Engineer: The target is the bacterial protein-export chaperone SecB: MSMQSPEGGPPPADSPHLRVIAQYVKELSFRNPMAATSARAADAQPTIDMGVEVKSRPIGDAGDAYEVDLHISVDAKRDDQAMFSVDLTYSGLFQFMNVQQSDVEPLLWIECPRLLFPFSRQILAEITREGGYPPLLINPIDFTPLYWAELREREAKGAPVDFQQPNPFGEPR

The starting design is a nanobody: EVQLVESGGGLVQAGESLRLSCAASGSTSGILRMGWYRQPPGKQREGVAAITIGGDIYYAESVKGRFAISKANAKNTVYLQMNSLRPEDTAVYYCKVQRFLVNYWGQGTQVTVSS

The predicted pose of the binder on its target:
């Protein structure tokens, strides 16, 4: 039976949901080569270059649990000289309960990192403050375009197989 | 969080065409699936067509070859082109949007096909 009911009644006891089993810093590195001089700069407006990457992998044999890595890299420079850099991988262990297989991959790329992001944002703010800088408060990230970019990249490489997804209405067109 | 605005219903003769549209607004990041359901008079609501975030398309057997679902990603809008309409296609048509694990429904638009 499809998990997507056309009626809007109360959700059944086994409705689809996502469980966060654990979350943790997997890797964190911070470099601060200008620490001794950063407080003296009269014009200390850095150029910030930020990268975001999402990776995941199955955990265990039951096919319902995954580790998701949210990797955020920050490089701050002033006049092409390194000011500070951060590499953070903040991860979570997620279990999908009663979730359609066709939804698993989008949830891994979009929902899971969205749930992890506020914690990673706070870690970045704290480590930069401890480095002697104003706290770096990155703006919210929309992970949907990241997933669209991944899908386009698979298509451009001629990926031989997309996931075969159950059809709640019959065969695909 | 997600607001849906449906349009395009009406009264038509058998064999004619209609195009339904449904625009999603508000918190639209994380939409995994958009689709159309219909409720014929005196019957339960049934699935008509769906399109996933990955571009996979599904149709009910009764509408294959006659209906076409499409979307405009920049507008968060899903369309249902209904060709070769039959009296049995008469129903209230509902837009459905799945954002993450939550489903949102439109208000419904009446389609009436007279013989």
């Amino acid at each position: 039976m499809s998990m997507q009911s056309p009626e809007g009644g109360p959700p059944p006891a086994d409705s689809p949901h996502l469980r966060v089993i654990a979350q943790y810093v997997k890797e964190l590195s911070f470099r601060n080569p200008m620490a001794a001089t950063s407080a003296r700069a009269a014009d200390a407006q850095p150029t910030i270059d930020m990268g975001v990457e999402v990776k995941s992998r199955p955990i265990g044999d039951a096919g319902d649990a995954y580790e998701v890595d949210l990797h955020i890299s920050v490089d701050a420079k002033r006049d092409d000289q390194a000011m500070f850099s951060v590499d953070l991988t903040y991860s979570g262990l997620f279990q999908f309960m009663n979730v359609q297989q066709s939804d698993v991959e989008p949830l891994l790329w979009i929902e899971c990192p969205r749930l992890l992001f506020p914690f990673s944002r706070q870690i970045l703010a704290e480590i930069t403050r401890e480095g002697g800088y104003p706290p770096l408060l990155i703006n919210p990230i929309d992970f949907t375009p990241l997933y669209w970019a991944e899908l386009r990249e698979r298509e451009a490489k001629g990926a031989p197989v997309d996931f075969q997804q159950p059809n709640p209405f019959g065969e695909p067109r | 969080e997600v607001q849906l605005v449906e349009s395009g219903g009406g009264l038509v003769q058998a064999g004619e065409s209609l195009r339904l549209s449904c625009a999603a607004s508000g918190s639209t990041s994380g939409i995994l699936r958009m689709g159309w359901y219909r409720q014929p008079p005196g019957k339960q609501r049934e699935g008509v067509a769906a399109i996933t975030i990955g571009g996979d398309i599904y149709y009910a057997e009764s509408v294959k070859g006659r209906f076409a679902i499409s979307k405009a990603n920049a507008k968060n809008t899903v369309y249902l082109q209904m060709n070769s309409l039959r009296p049995e296609d008469t129903a209230v048509y509902y837009c459905k949007v799945q954002r993450f694990l939550v489903n949102y429904w439109g208000q419904g638009t009446q389609v009436t096909v007279s013989s």

How does it sit?

Analyst: All structures and outcomes here are computed, so real binding may differ. Numbering is sequential along each chain.

In CDR1, S29 and G30 hydrogen-bond around target T144, L32 rests on target P106 and L107, and R33 forms a salt bridge with target D103. CDR2 reaches target Y147, W148 and the loop around P168. In CDR3, Q98 also bonds to target D103, while F100 and L101 supply nonpolar contact.

Engineer: What does L101S do in CDR3?

Analyst: It scores below the starting design, our baseline. Leucine lies against target P16, H17 and L107. Small, polar serine probably cannot cover that patch, and the mutant has no reliable placement.

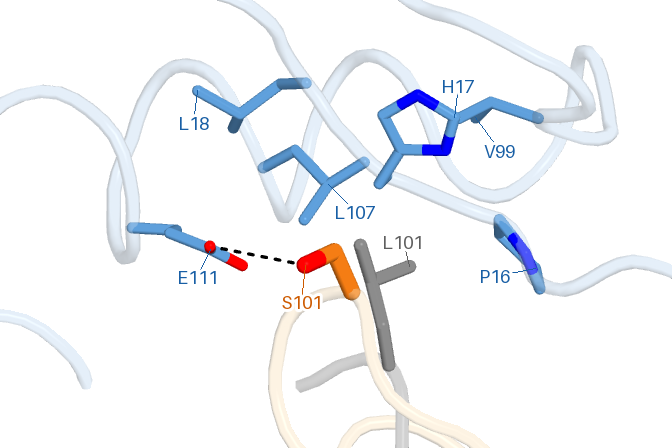
L101S near target P16, H17 and L107, with the old side chain gray, the new one orange and target residues blue. Each close-up shows one of several predicted models, with close polar atoms joined by dashes; the discussion ignores those that don't recur across predictions.

Engineer: And G30Q, I53L and F100Y together?

Analyst: This mutant scores below the baseline. The original residues meet target T144, the Y147 region and the I110 region, respectively. With all three loops changed and the new pose uncertain, no single mutation can be blamed.

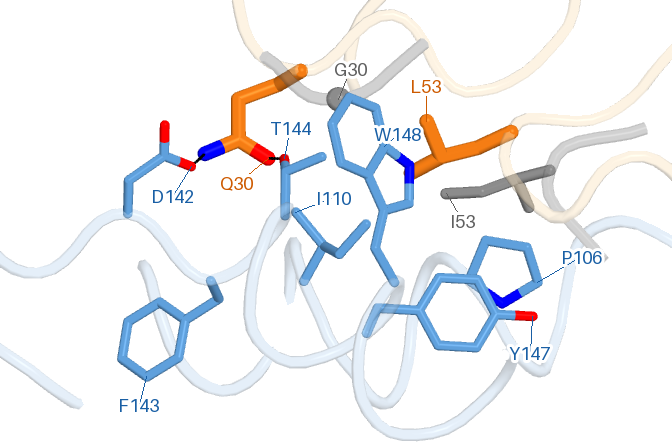
I53L and G30Q near target P106, T144, Y147 and W148.

Engineer: What about A50W, Y59F and L101I?

Analyst: They score far below the baseline. Binder A50 sits against target F169, which Y59 grazes, so tryptophan may crowd it. Isoleucine could also fit target L107 differently, but no dependable pose settles the matter.

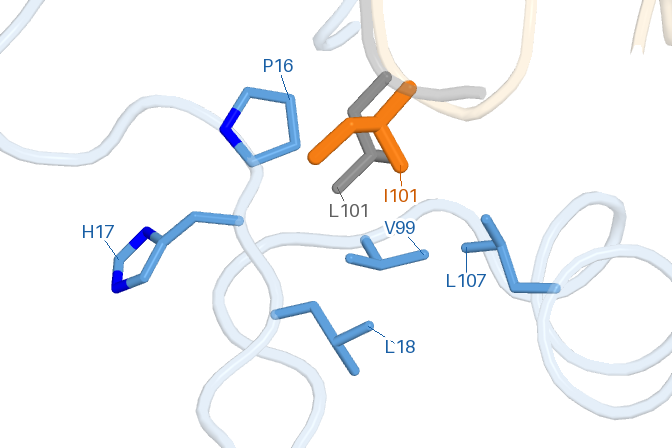
L101I overlaid on the earlier pose, near target P16, H17 and L107.

Engineer: How does G54L fare in CDR2?

Analyst: It scores below the baseline. Glycine only brushes target L151. Leucine's placement is unresolved, but branched, nonpolar bulk seems a poor match here.

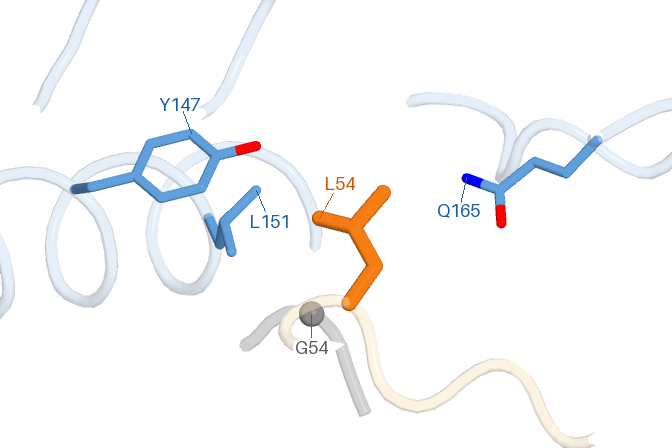
G54L near target Y147, L151 and Q165.

Engineer: What comes of R33F, D56E and I57E?

Analyst: The mutant scores far below the baseline and has no clear pose. Binder R33 bonds to target Q100, S102 and D103, which phenylalanine's ring cannot do. That is the likeliest cause, since binder D56 and I57 hardly engage, although added negative charge could contribute.

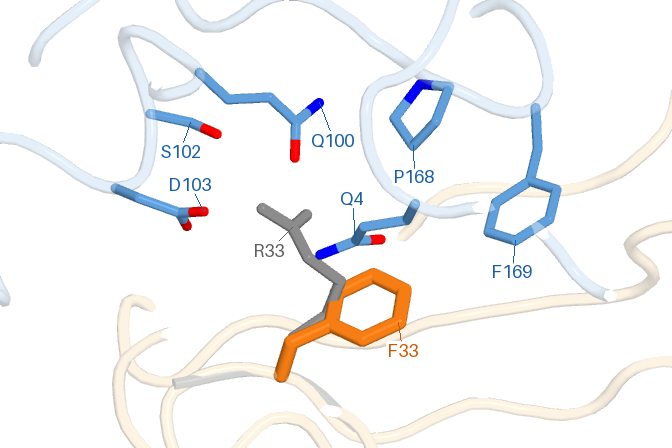
R33F overlaid on the earlier pose, near target Q100, S102 and D103.

Engineer: And I53N, Y58D and Y59W, all in CDR2?

Analyst: Together they score below the baseline. Binder I53 contacts target P106, Y147 and W148, while Y58 meets target Q165 and P168. Their polar replacements plausibly sacrifice packing, though the new arrangement is uncertain.

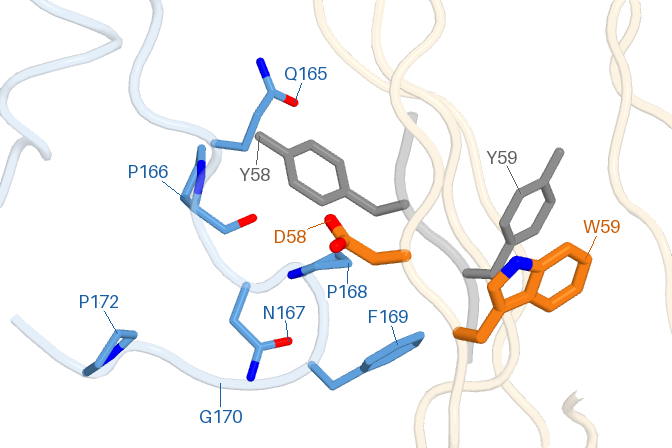
Y58D and Y59W near target Q165, P168 and F169.

Engineer: How about R33K, I53S and F100Y?

Analyst: That combination scores far below the baseline, without a trustworthy pose. Lysine keeps the charge but may miss arginine's hydrogen bonds around target D103, and serine offers little surface to target Y147. Neither effect is separable from the tyrosine's.

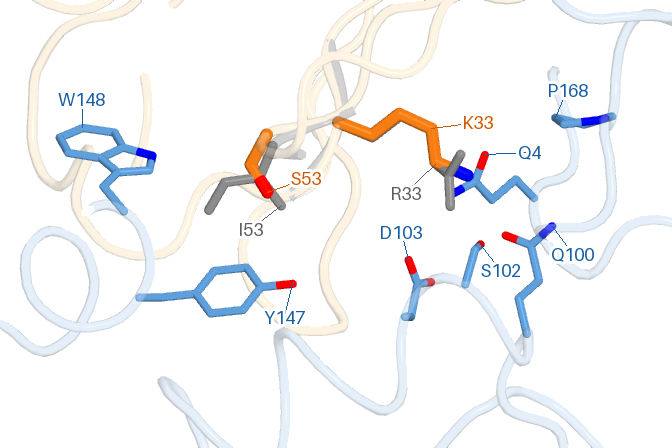
R33K and I53S overlaid on the earlier pose, near target D103, Y147 and W148.

Engineer: What happens with L32K in CDR1?

Analyst: It scores far below the baseline. Leucine covers nonpolar target P106 and L107. Lysine cannot be placed reliably, but burying a charge there would probably be costly.

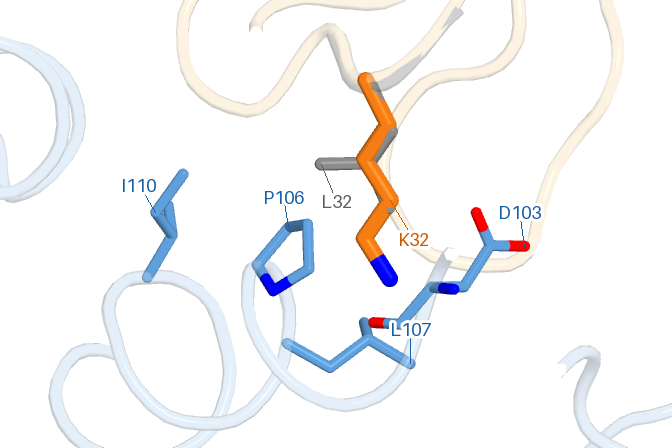
L32K near target D103, P106 and L107.

Engineer: And G54Q?

Analyst: This scores far above the baseline and replaces it. Where glycine merely skims target L151, glutamine lies against target Y147 and L151 and hydrogen-bonds to Y147 and the S102 backbone. Binder L101 also gains target V99. Given leucine's result at position 54, the amide's bonds probably matter more than bulk.

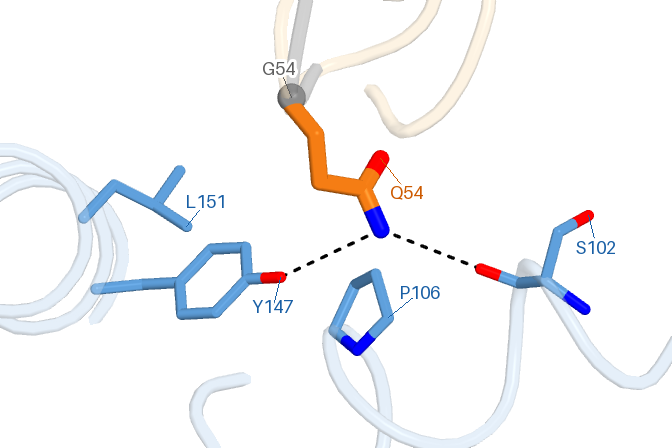
G54Q near target S102, Y147 and L151.

Engineer: On that background, what do S29D, I53V and F100G do?

Analyst: They score above the baseline, and all carry forward. The pose shifts, and valine keeps target P106 and Y147 while adding I110 and W148, with a backbone hydrogen bond to the latter. Binder L32 gains target I110, and binder Y59 bonds to target N167.

Meanwhile, position 29 loses its bond to target D142, position 30 its bond to target T144, and position 100 its packing around target I110. The new seating may outweigh those losses, but no mutation earns individual credit.

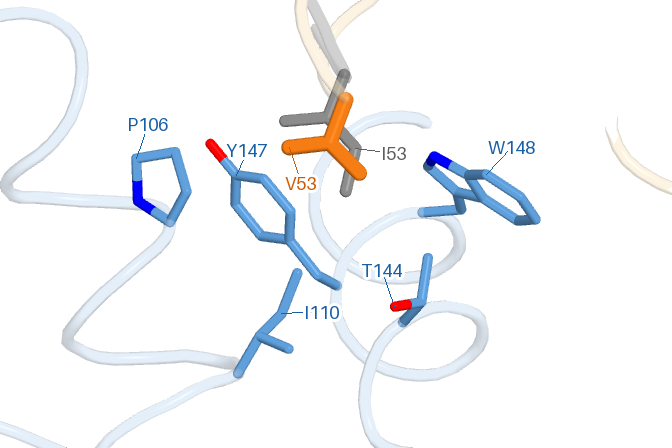
I53V near target P106, I110, Y147 and W148.

Engineer: What about V53L?

Analyst: It scores far below the new baseline. Leucine retains target Y147 and W148 but leaves P106 and I110 for T144. Binder Q54 also loses its bond to target S102. The longer side chain seems to disturb its neighbours' fit.

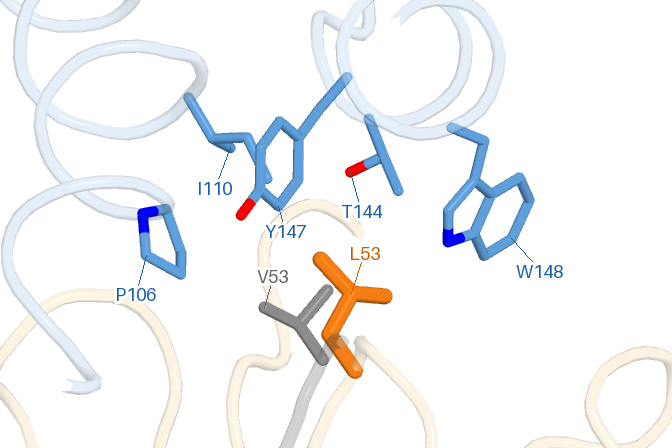
V53L near target P106, I110, T144 and W148.

Engineer: And L32N with Y58W?

Analyst: The pair scores far below the baseline. Asparagine keeps target P106 but loses L107 and I110, while tryptophan trades target F169 for P166. The pose moves, and binder Q54 releases target S102. Lost nonpolar cover at position 32 is one plausible cause.

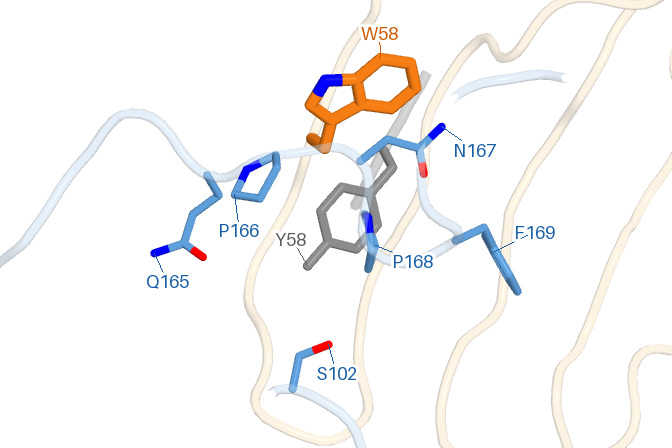
Y58W near target P166, N167, P168 and F169.

Engineer: How do L32V, Q98H and R99V fare?

Analyst: They score far below the baseline, with no settled pose. Removing binder R99 should ease repulsion from target R114. However, valine at 32 may fall short of the target P106 patch, and histidine may lose glutamine's bond to target D103.

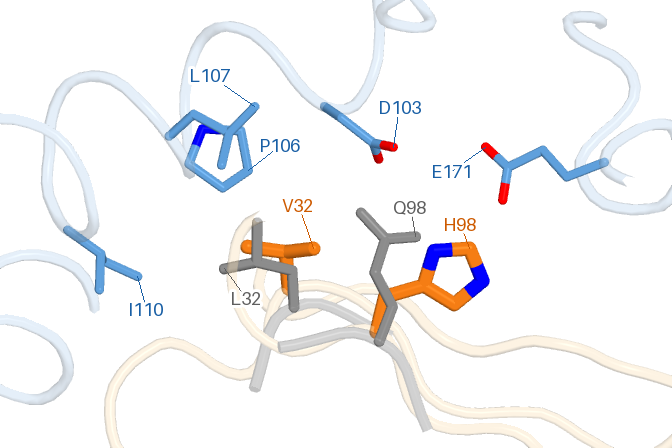
L32V and Q98H near target D103, P106 and L107.

Engineer: What about L32M with D56S?

Analyst: This mutant scores about level with the baseline and is not kept. Methionine holds target P106 and L107 without I110, and serine adds a hydrogen bond to target D162 where aspartate had only glancing contact. Another sizeable nonpolar residue seems tolerable at 32.

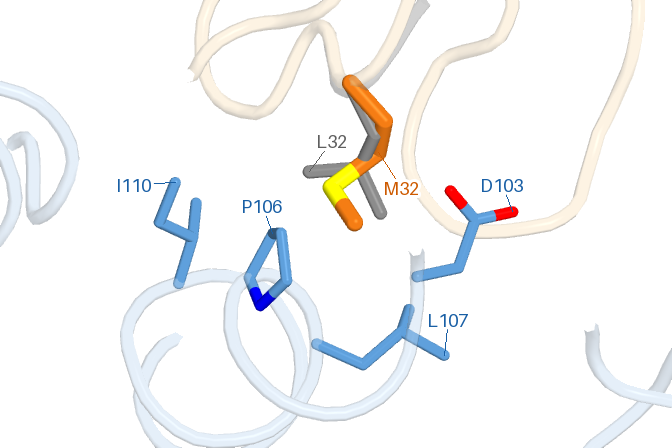
L32M near target P106, L107 and I110.

Engineer: And G30N with Q98Y?

Analyst: These score far below the baseline. Asparagine gains target I110 and E111, but tyrosine swaps the bond to target D103 for contact with P16. Binder L32 and V53 both lose target I110, so the additions may come at the expense of central packing.

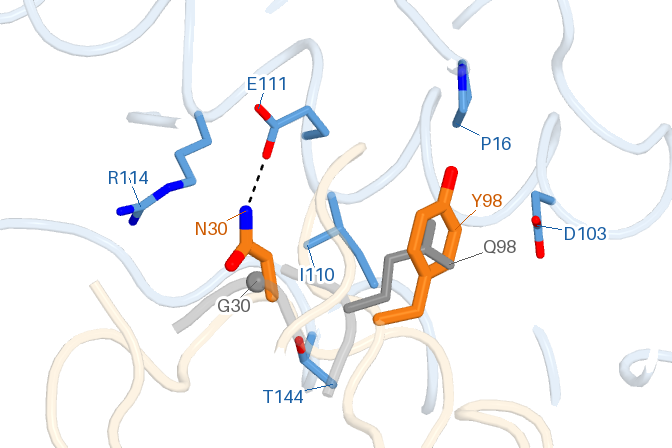
G30N and Q98Y near target P16, D103, I110 and E111.

Engineer: What does Y104T do in CDR3?

Analyst: It scores roughly even with the baseline, which stays. Neither residue touches the target consistently. Binder R33 and Q54 lose some interactions, so the contacts do not fully explain the tie.

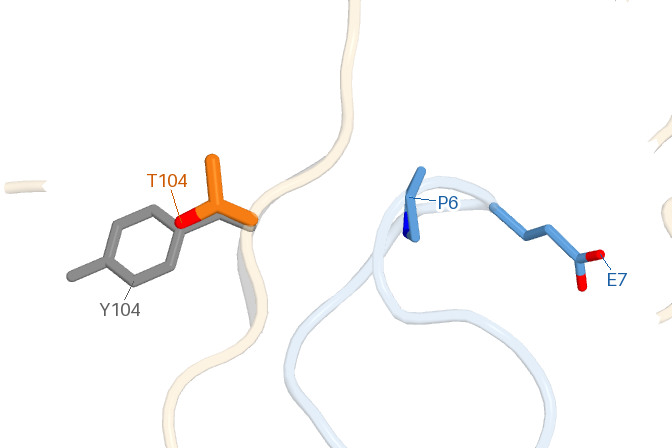
Y104T with target P6 and E7.

Engineer: How about G30R?

Analyst: It scores below the baseline. Unlike glycine, arginine forms a salt bridge with target E111, but it also approaches positive R114. Binder V53 loses target I110, and binder Q98 loses target D103. Repulsion and crowding may outweigh the bridge.

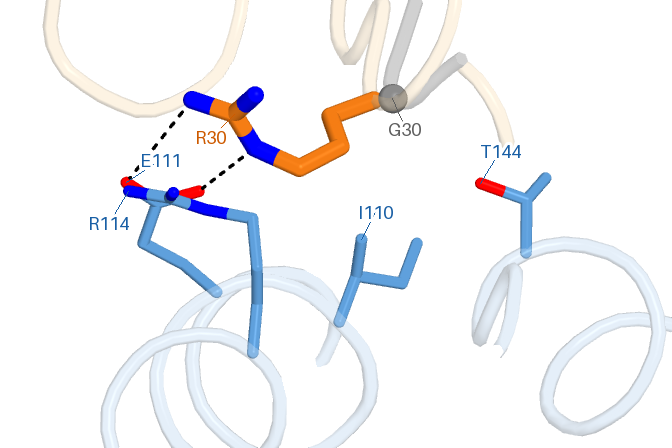
G30R near target I110, E111 and R114.

Engineer: And G30S with L32F?

Analyst: This pair scores above the baseline, and both are kept. Serine hydrogen-bonds to target E111 and R114, as a neutral hydroxyl can partner either charge. Phenylalanine retains target P106 and L107, exchanging I110 for D103 and E111. Some packing elsewhere is lost, and either mutation could drive the gain.

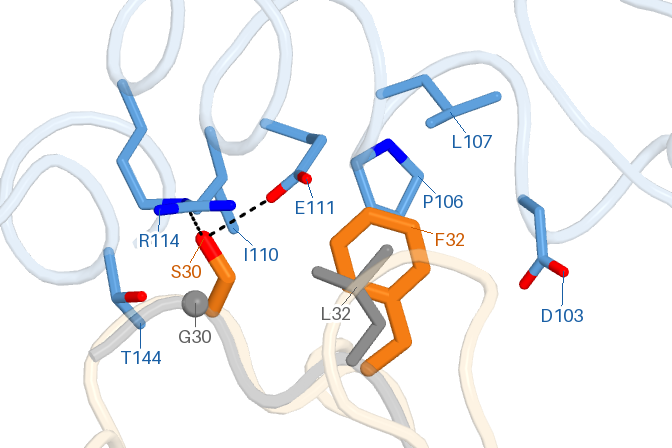
L32F and G30S near target P106, L107, E111 and R114.

Engineer: Which design is best overall?

Analyst: The one carrying S29D, G30S, L32F, I53V, G54Q and F100G: EVQLVESGGGLVQAGESLRLSCAASGSTDSIFRMGWYRQPPGKQREGVAAITVQGDIYYAESVKGRFAISKANAKNTVYLQMNSLRPEDTAVYYCKVQRGLVNYWGQGTQVTVSS

It scores far above the start, with a confidently predicted interface.

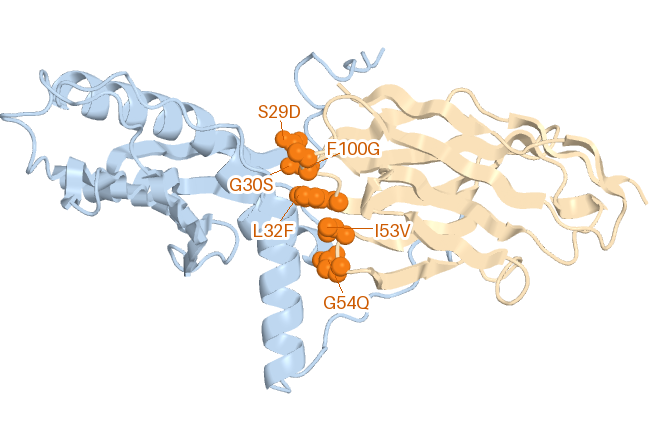
The final complex, with the target pale blue, the binder pale orange and side chains that differ from the start as orange spheres.

Engineer: So what does SecB want from a binder?

Analyst: The predictions favor nonpolar packing bordered by hydrogen bonds. Binder position 32 suits a sizeable hydrophobic residue over target P106 and L107, and 53 suits compact valine beside target Y147. Glutamine at 54, linking target S102 and Y147, is the clearest single gain. Small, neutral serine fits at 30 beside target E111 and R114.

They also favor keeping binder R33 and Q98 against target D103, binder L101 on the target P16 patch, and binder Y58 along target P168. They disfavor lysine at 32, leucine at 53 or 54, arginine at 30 and serine at 101, along with new contacts that displace the central ones.